The target is a DUF2099 family protein from the Methanosarcinaceae. Its binding site combines a loop between two helices, offering exposed backbone and hydrophobic side chains, with a neighbouring lysine-bearing loop.

Target sequence: MTSEVTVNSAICGFKHKITGQLEGKKIITDIDTDCKKVATLAHMEIPKKETLNIKENYVMDQAKDACCSTCIVPAGVLHVCRMELGMLSKTLAKQSERVSIEFNEE

The starting design is a helical minibinder of 76 residues: GVTEDELAQMFQRLQQVLLEKADDSEVVEQFAEQYLAVQDGDEKAIEELARLMRNRGLPEQDIDRFVSLLRRALNS

Folding the sequences together gives this model.
């Protein structure tokens, strides 16, 4: 079984499909993307223990040299990781549908 | 009934309760670390999860149910 999310980066106009699968002590992720910066992270082998906080986080460490500062792809990868680790229910995630940043007019 | 999704639902709810009750985010991280240790076969981590929940005043009923699910998952 695999986990999958779509990241819609509306400001830069890219749509990224992230898949992941826990294999032993690592989560193997792949990103289907047209963004050249995100493409440098297209395949990762993420130590599962390095996903639990921001300070000691493999995904954030890889993203710092690749992604724009406002890129939400690293969060997408980490949500896939949490689903694969059994820390985010796929049923409850489906009911929520999305995590979003909404621009308010005020 | 896939037990994996049931465990994930319960973990997610219990972690959220710990986040709401904790004045220290390290407890939430410790909870996640012990959960991973259980997945790696460390049965002692189940006792540590129970201790973390109990120290924050989570209901014994919820603790017992979560521990039961974890032990069943280890034995399957």
């Amino acid at each position: 079984m695999t986990s999958e999310v779509t990241v819609n980066s509306a400001i830069c106009g890219f749509k990224h499909k992230i898949t992941g699968q826990l294999e032993g002590k690592k989560i193997i992720t792949d990103i289907d993307t047209d963004c050249k910066k995100v493409a440098t992270l297209a395949h990762m082998e993420i130590p599962k223990k390095e996903t639990l906080n921001i300070k000691e986080n493999y995904v954030m460490d890889q993203a710092k040299d690749a992604c724009c500062s406002t890129c939400i792809v690293p969060a997408g990868v980490l949500h896939v990781c949490r689903m694969e680790l059994g820390m985010l229910s796929k049923t409850l995630a489906k009911q929520s549908e999305r995590v979003s940043i909404e621009f308010n007019e005020e | 009934g896939v037990t994996e999704d049931e465990l994930a639902q319960m973990f997610q709810r219990l972690q959220q309760v710990l986040l709401e009750k904790a004045d220290d985010s390290e407890v939430v991280e410790q909870f996640a670390e012990q959960y991973l240790a259980v997945q790696d076969g460390d049965e002692k981590a189940i006792e540590e999860l129970a201790r973390l929940m109990r120290n924050r005043g989570l209901p014994e009923q919820d603790i017992d149910r979560f521990v039961s699910l974890l032990r069943r998952a280890l034995n399957s």

The binder's first helix lies along target residues G86 to L92, and its second reaches the target's K48, K49, L52 and N53. All structures here are computer models, and all effects on binding are predicted from them rather than measured.

## Variant 1: D5→H/Q9→I/E33→M

With D5→H/Q9→I/E33→M, binding is predicted to be looser than for the starting design, which remains the running best. Binder D5 hydrogen-bonds to the target's S89, T91 and K90 backbone, whereas histidine keeps only the bond to S89. I9 packs much as glutamine does, and M33 adds contact with target K49 and L52. That added packing may be too little to repay the lost hydrogen bonds.

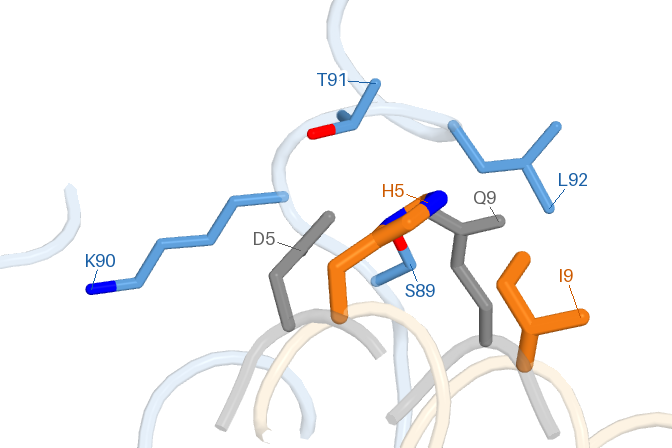
D5→H/Q9→I beside target S89, K90, T91 and L92, with old side chains gray, new ones orange and target residues blue. The close-ups each come from a single predicted structure, whose polar contacts are dashed; the text counts only contacts that most of the models share.

## Variant 2: D5→N/Q9→Y/Q12→G

The D5→N/Q9→Y/Q12→G variant is expected to associate far less readily than the running best. N5 preserves the hydrogen bonds, though not the negative charge, and Y9 loses target L92. Glycine removes the Q12 side chain that rests against target L88 and bonds to the S89 backbone. Since glycine also destabilizes helices, position 12 is a plausible cause.

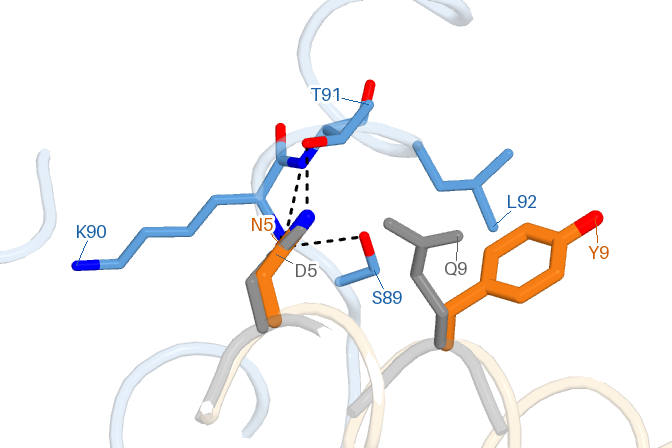
D5→N/Q9→Y with target S89, K90, T91 and L92.

## Variant 3: E4→M/Q9→L/E29→V/A37→D

E4→M/Q9→L/E29→V/A37→D brings a predicted gain in affinity, and all four replacements carry forward. Two idle binder positions join the interface: M4 settles against target G86, and D37 forms a salt bridge with target K49. Meanwhile L9 keeps target S89 but loses L92, and V29 touches target N53 without the former hydrogen bond. An acid beside a lysine is a sensible pairing, but its contribution is not isolated.

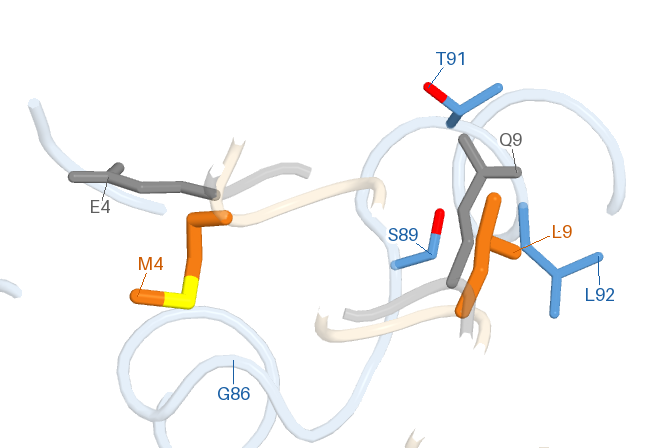
E4→M/Q9→L with target G86, S89, T91 and L92.

## Variant 4: L14→N/Q15→E/D62→N

After L14→N/Q15→E/D62→N, the computed affinity is higher, and this variant becomes the running best. Binder Q15, hydrogen-bonded to target R82 in the starting model, only grazes it in variant 3. Glutamate has the same reach but adds a charge, and forms a salt bridge with the arginine. Neither N14 nor N62 has a lasting target contact, so the bridge is the likeliest explanation.

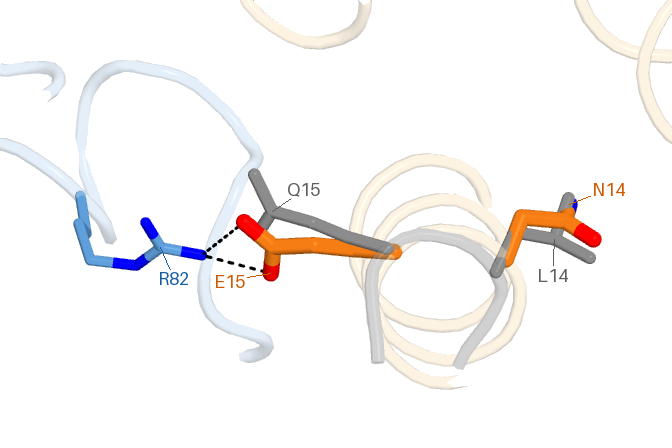
L14→N/Q15→E with target R82.

## Variant 5: D5→M/L7→G/E15→D/E33→R

With D5→M/L7→G/E15→D/E33→R, modelled binding is far looser than for the running best. M5 abandons the hydrogen bonds to target S89, K90 and T91. D15 loses target R82 despite keeping its charge, perhaps because it is one carbon shorter. R33 only brushes target K49 and L52, and G7 may weaken the first helix. The binder shifts on the target, and its Q12 loses the bond to the S89 backbone.

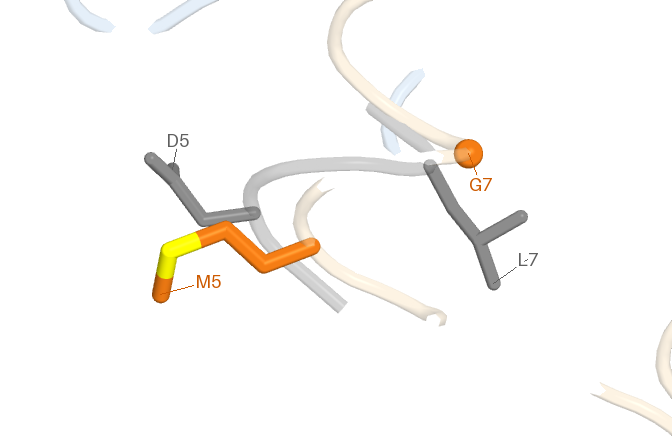
D5→M/L7→G, with the old binder laid onto the new pose.

## Variant 6: D5→L/Q12→R/D40→Q

The D5→L/Q12→R/D40→Q variant is predicted to associate much less readily. It cannot be placed reliably on the target, so only the old contacts offer clues. Leucine cannot reproduce the side-chain hydrogen bonds of binder D5, and Q40 cannot keep the salt bridge to target K48. R12 also brings a positive charge toward an already basic site.

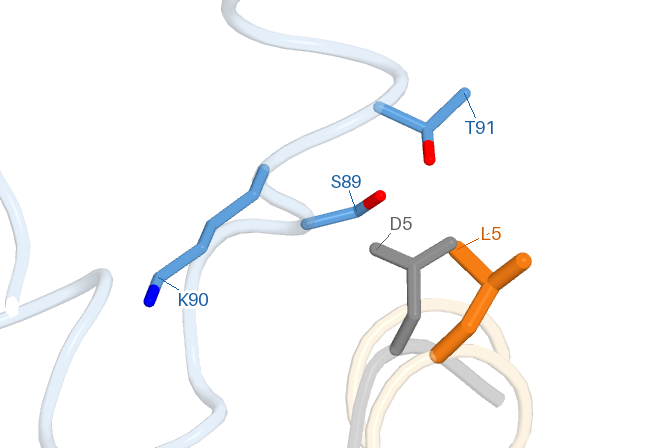
D5→L with target S89, K90 and T91.

## Variant 7: M4→E/L9→Q/L49→I

M4→E/L9→Q/L49→I gives roughly the same predicted affinity, and the running best stays. Two replacements restore starting residues: E4 gives up target G86, while Q9 regains target L92. Binder position 49 lies outside the interface. Reversions like these help divide credit, and this one suggests that variant 3 owes more to V29, D37 or both than to M4 and L9 together.

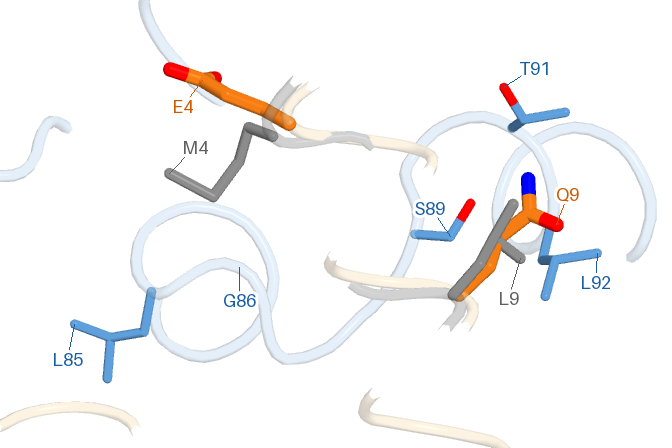
M4→E/L9→Q with target L85, G86, S89, T91 and L92.

## Variant 8: A8→Y/F11→Y/Q12→M/E15→Y

After A8→Y/F11→Y/Q12→M/E15→Y, the expected affinity is much lower. Y8 touches more of the target loop than alanine does, and Y11 still meets target M87. However, M12 loses the bond to the target's S89 backbone, Y15 loses the bridge to R82, and the unchanged binder D5 lets go of the K90 and T91 backbone. A bulky ring at position 8 may push polar partners apart even as it adds contact of its own.

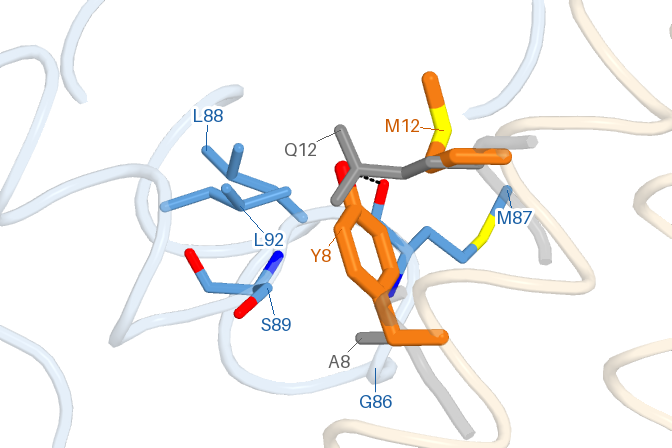
A8→Y/Q12→M with target G86, M87, L88, S89 and L92.

## Variant 9: S25→I/E60→Q/S76→Q

With S25→I/E60→Q/S76→Q, binding is predicted to be tighter, and all three replacements enter the running best. They sit in the binder's second helix, fourth helix and tail, respectively. None makes a consistent contact with the target before or after, so the contacts do not explain this gain.

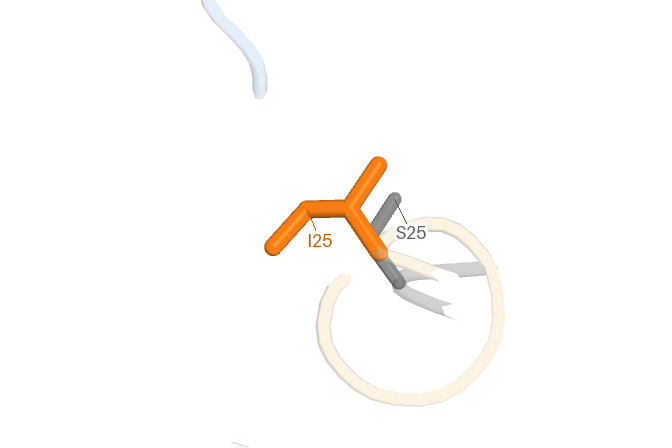
S25→I, with no target residue near enough to draw.

## Variant 10: D5→L/A8→R/F11→I/E15→A

The D5→L/A8→R/F11→I/E15→A variant is expected to associate far less readily, and its position on the target is uncertain. L5 and A15 lack the groups that hold the target's S89 to T91 stretch and R82. Arginine is probably too large where binder A8 nestles against target G86, L88 and S89, and I11 removes the ring that covers target M87. Any of these could contribute.

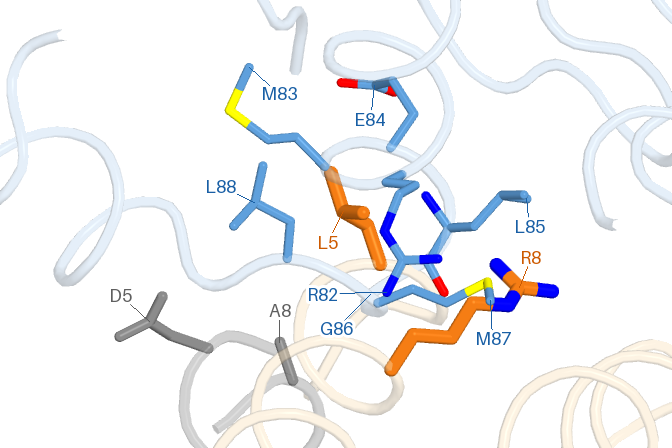
D5→L/A8→R laid onto the earlier design's pose, with target residues R82 to L88.

## Variant 11: A8→I/E33→F/D40→Y

A8→I/E33→F/D40→Y produces a large predicted loss of affinity, with no dependable bound model. Branched isoleucine may crowd the target loop that alanine fits against. The two aromatics also remove acids near the target's lysines: binder E33, which lies against target L52, and D40, which pairs with target K48. Crowding and lost charge cannot be told apart here.

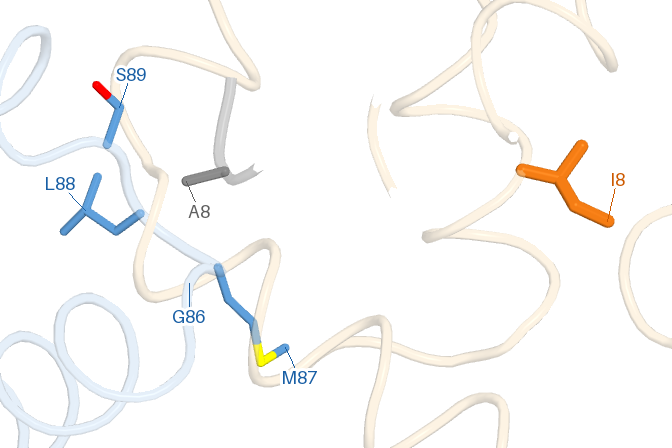
A8→I laid onto the earlier design's pose, with target G86, M87, L88 and S89.

## Variant 12: E15→D/L36→M/Q39→Y

After E15→D/L36→M/Q39→Y, the computed affinity is far lower, and no convincing bound arrangement emerges. In the running best, L36 sits among target K48, K49, L52 and L85, while Q39 hydrogen-bonds to the L85 backbone. Flexible methionine may fill that space less well, and tyrosine is unlikely to match glutamine's bonding geometry. The shorter D15 may again fall short of target R82.

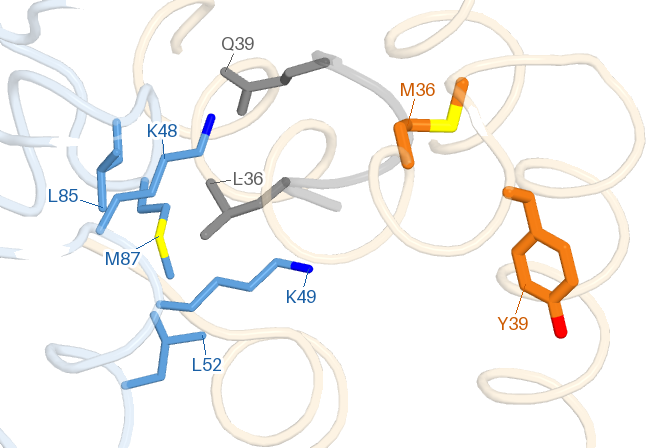
L36→M/Q39→Y laid onto the earlier design's pose, with target K48, K49, L52, L85 and M87.

## Variant 13: D5→L/F11→I/D37→Q

With D5→L/F11→I/D37→Q, predicted binding is much looser. L5 loses the aspartate's hydrogen bonds and merely skims target T91. I11 still meets target M87, but binder M4, A8 and Q12 each lose some packing on that loop. Q37 trades the salt bridge with target K49 for a hydrogen bond. The pattern suggests a less firmly seated first helix, together with weaker charge attraction at the second.

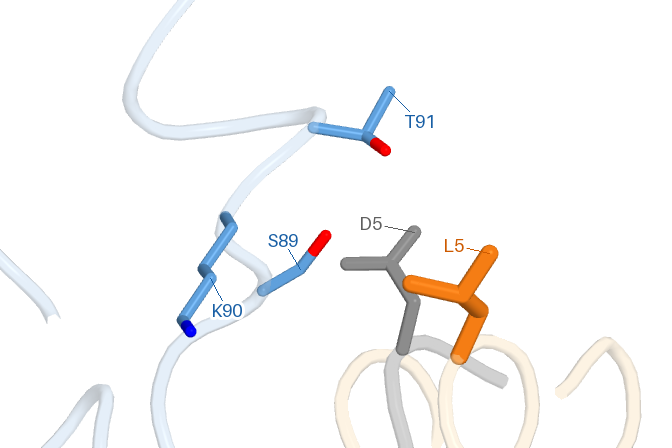
D5→L beside target S89, K90 and T91.

## Variant 14: L7→T/E15→A/E33→L

The L7→T/E15→A/E33→L variant is predicted to associate far less readily, and its docking is unresolved. A15 cannot pair with target R82. L33 could suit target L52 but removes another negative charge. Binder L7 hardly reaches the target, so threonine, a poorer helix former, may act through the binder's own fold.

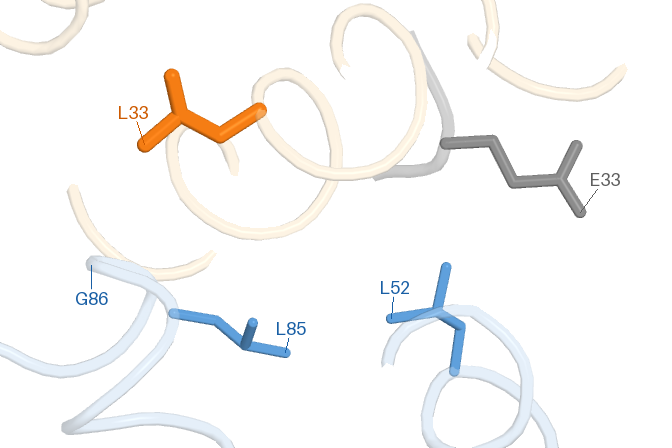
E33→L laid onto the earlier design's pose, with target L52, L85 and G86.

## Variant 15: M4→S/F11→V/Q12→F

M4→S/F11→V/Q12→F gives a steep predicted drop in affinity, without a trustworthy model of the complex. Variant 7 suggests that M4 is dispensable, which points toward the other two replacements. V11 offers target M87 much less surface than phenylalanine does, and the F12 side chain cannot hydrogen-bond to the target's S89 backbone.

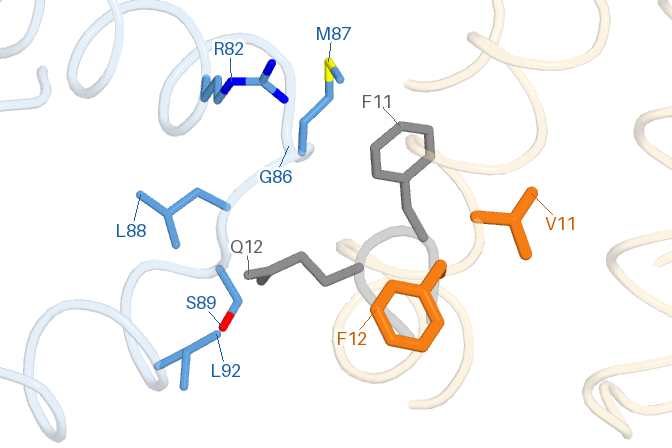
F11→V/Q12→F with target R82, G86, M87, L88, S89 and L92.

## Variant 16: E26→N/V29→M/Y35→L

After E26→N/V29→M/Y35→L, the modelled affinity is much lower. Binder Y35 does two jobs, packing against target G86 and M87 and hydrogen-bonding to the G86 backbone. Leucine keeps only the M87 contact. N26 also loses a hydrogen bond to target N53, and M29 loses target L52, so the cost is probably shared along the second helix.

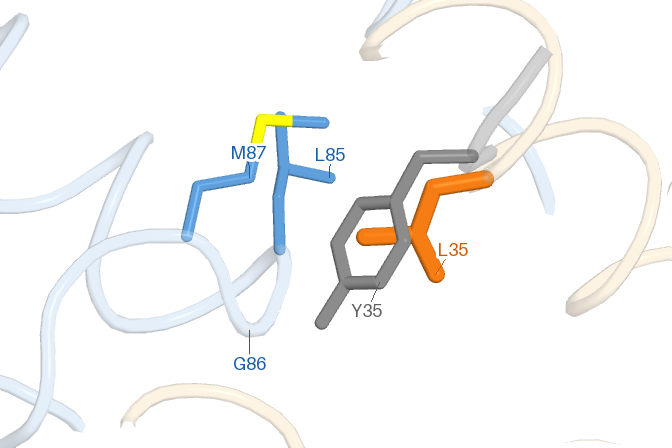
Y35→L with target L85, G86 and M87.

## The final design

The overall best is variant 9, which carries E4→M/Q9→L/L14→N/Q15→E/S25→I/E29→V/A37→D/E60→Q/D62→N/S76→Q. Its interface is modelled with confidence, and it is predicted to bind far better than the starting design.

Final sequence: GVTMDELALMFQRNEQVLLEKADDIEVVVQFAEQYLDVQDGDEKAIEELARLMRNRGLPQQNIDRFVSLLRRALNQ

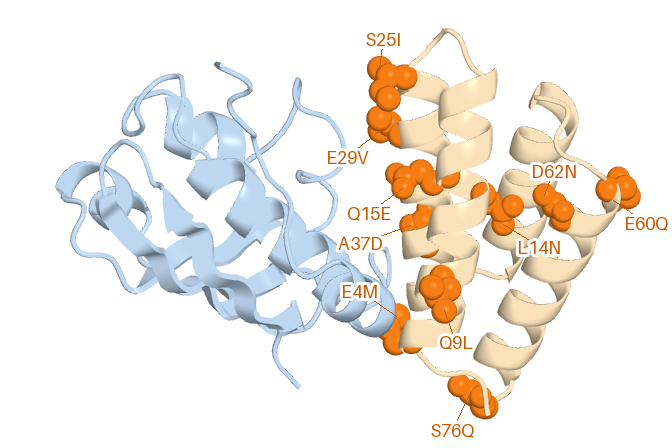
The whole final complex, with the target pale blue, the binder pale orange and side chains that differ from the start as orange spheres.

## What this target wants

Because replacements always come in groups, preferences at single positions are inferences. On the binder's first helix, the predictions favor polar side chains that bond to the target's S89 to T91 stretch, namely aspartate at 5 and glutamine at 12. Between them, they favor a small alanine at 8 and phenylalanine at 11 against target M87. Binder positions 4 and 9 appear more tolerant.

On the second helix, they favor keeping Y35 and Q39 for the target backbone at G86 and L85, L36 and V29 for packing around target L52, and E26 for target N53. The target's positive charges call for acids that can reach them: binder E15 for R82, D37 for K49 and D40 for K48.

The predictions weigh against hydrophobic replacements at binder positions 5 and 12, bulk at 8, a shorter or uncharged residue at 15, and removal of the acids facing the lysines. Above all, they disfavor extra packing gained at the expense of hydrogen bonds to the target's exposed backbone.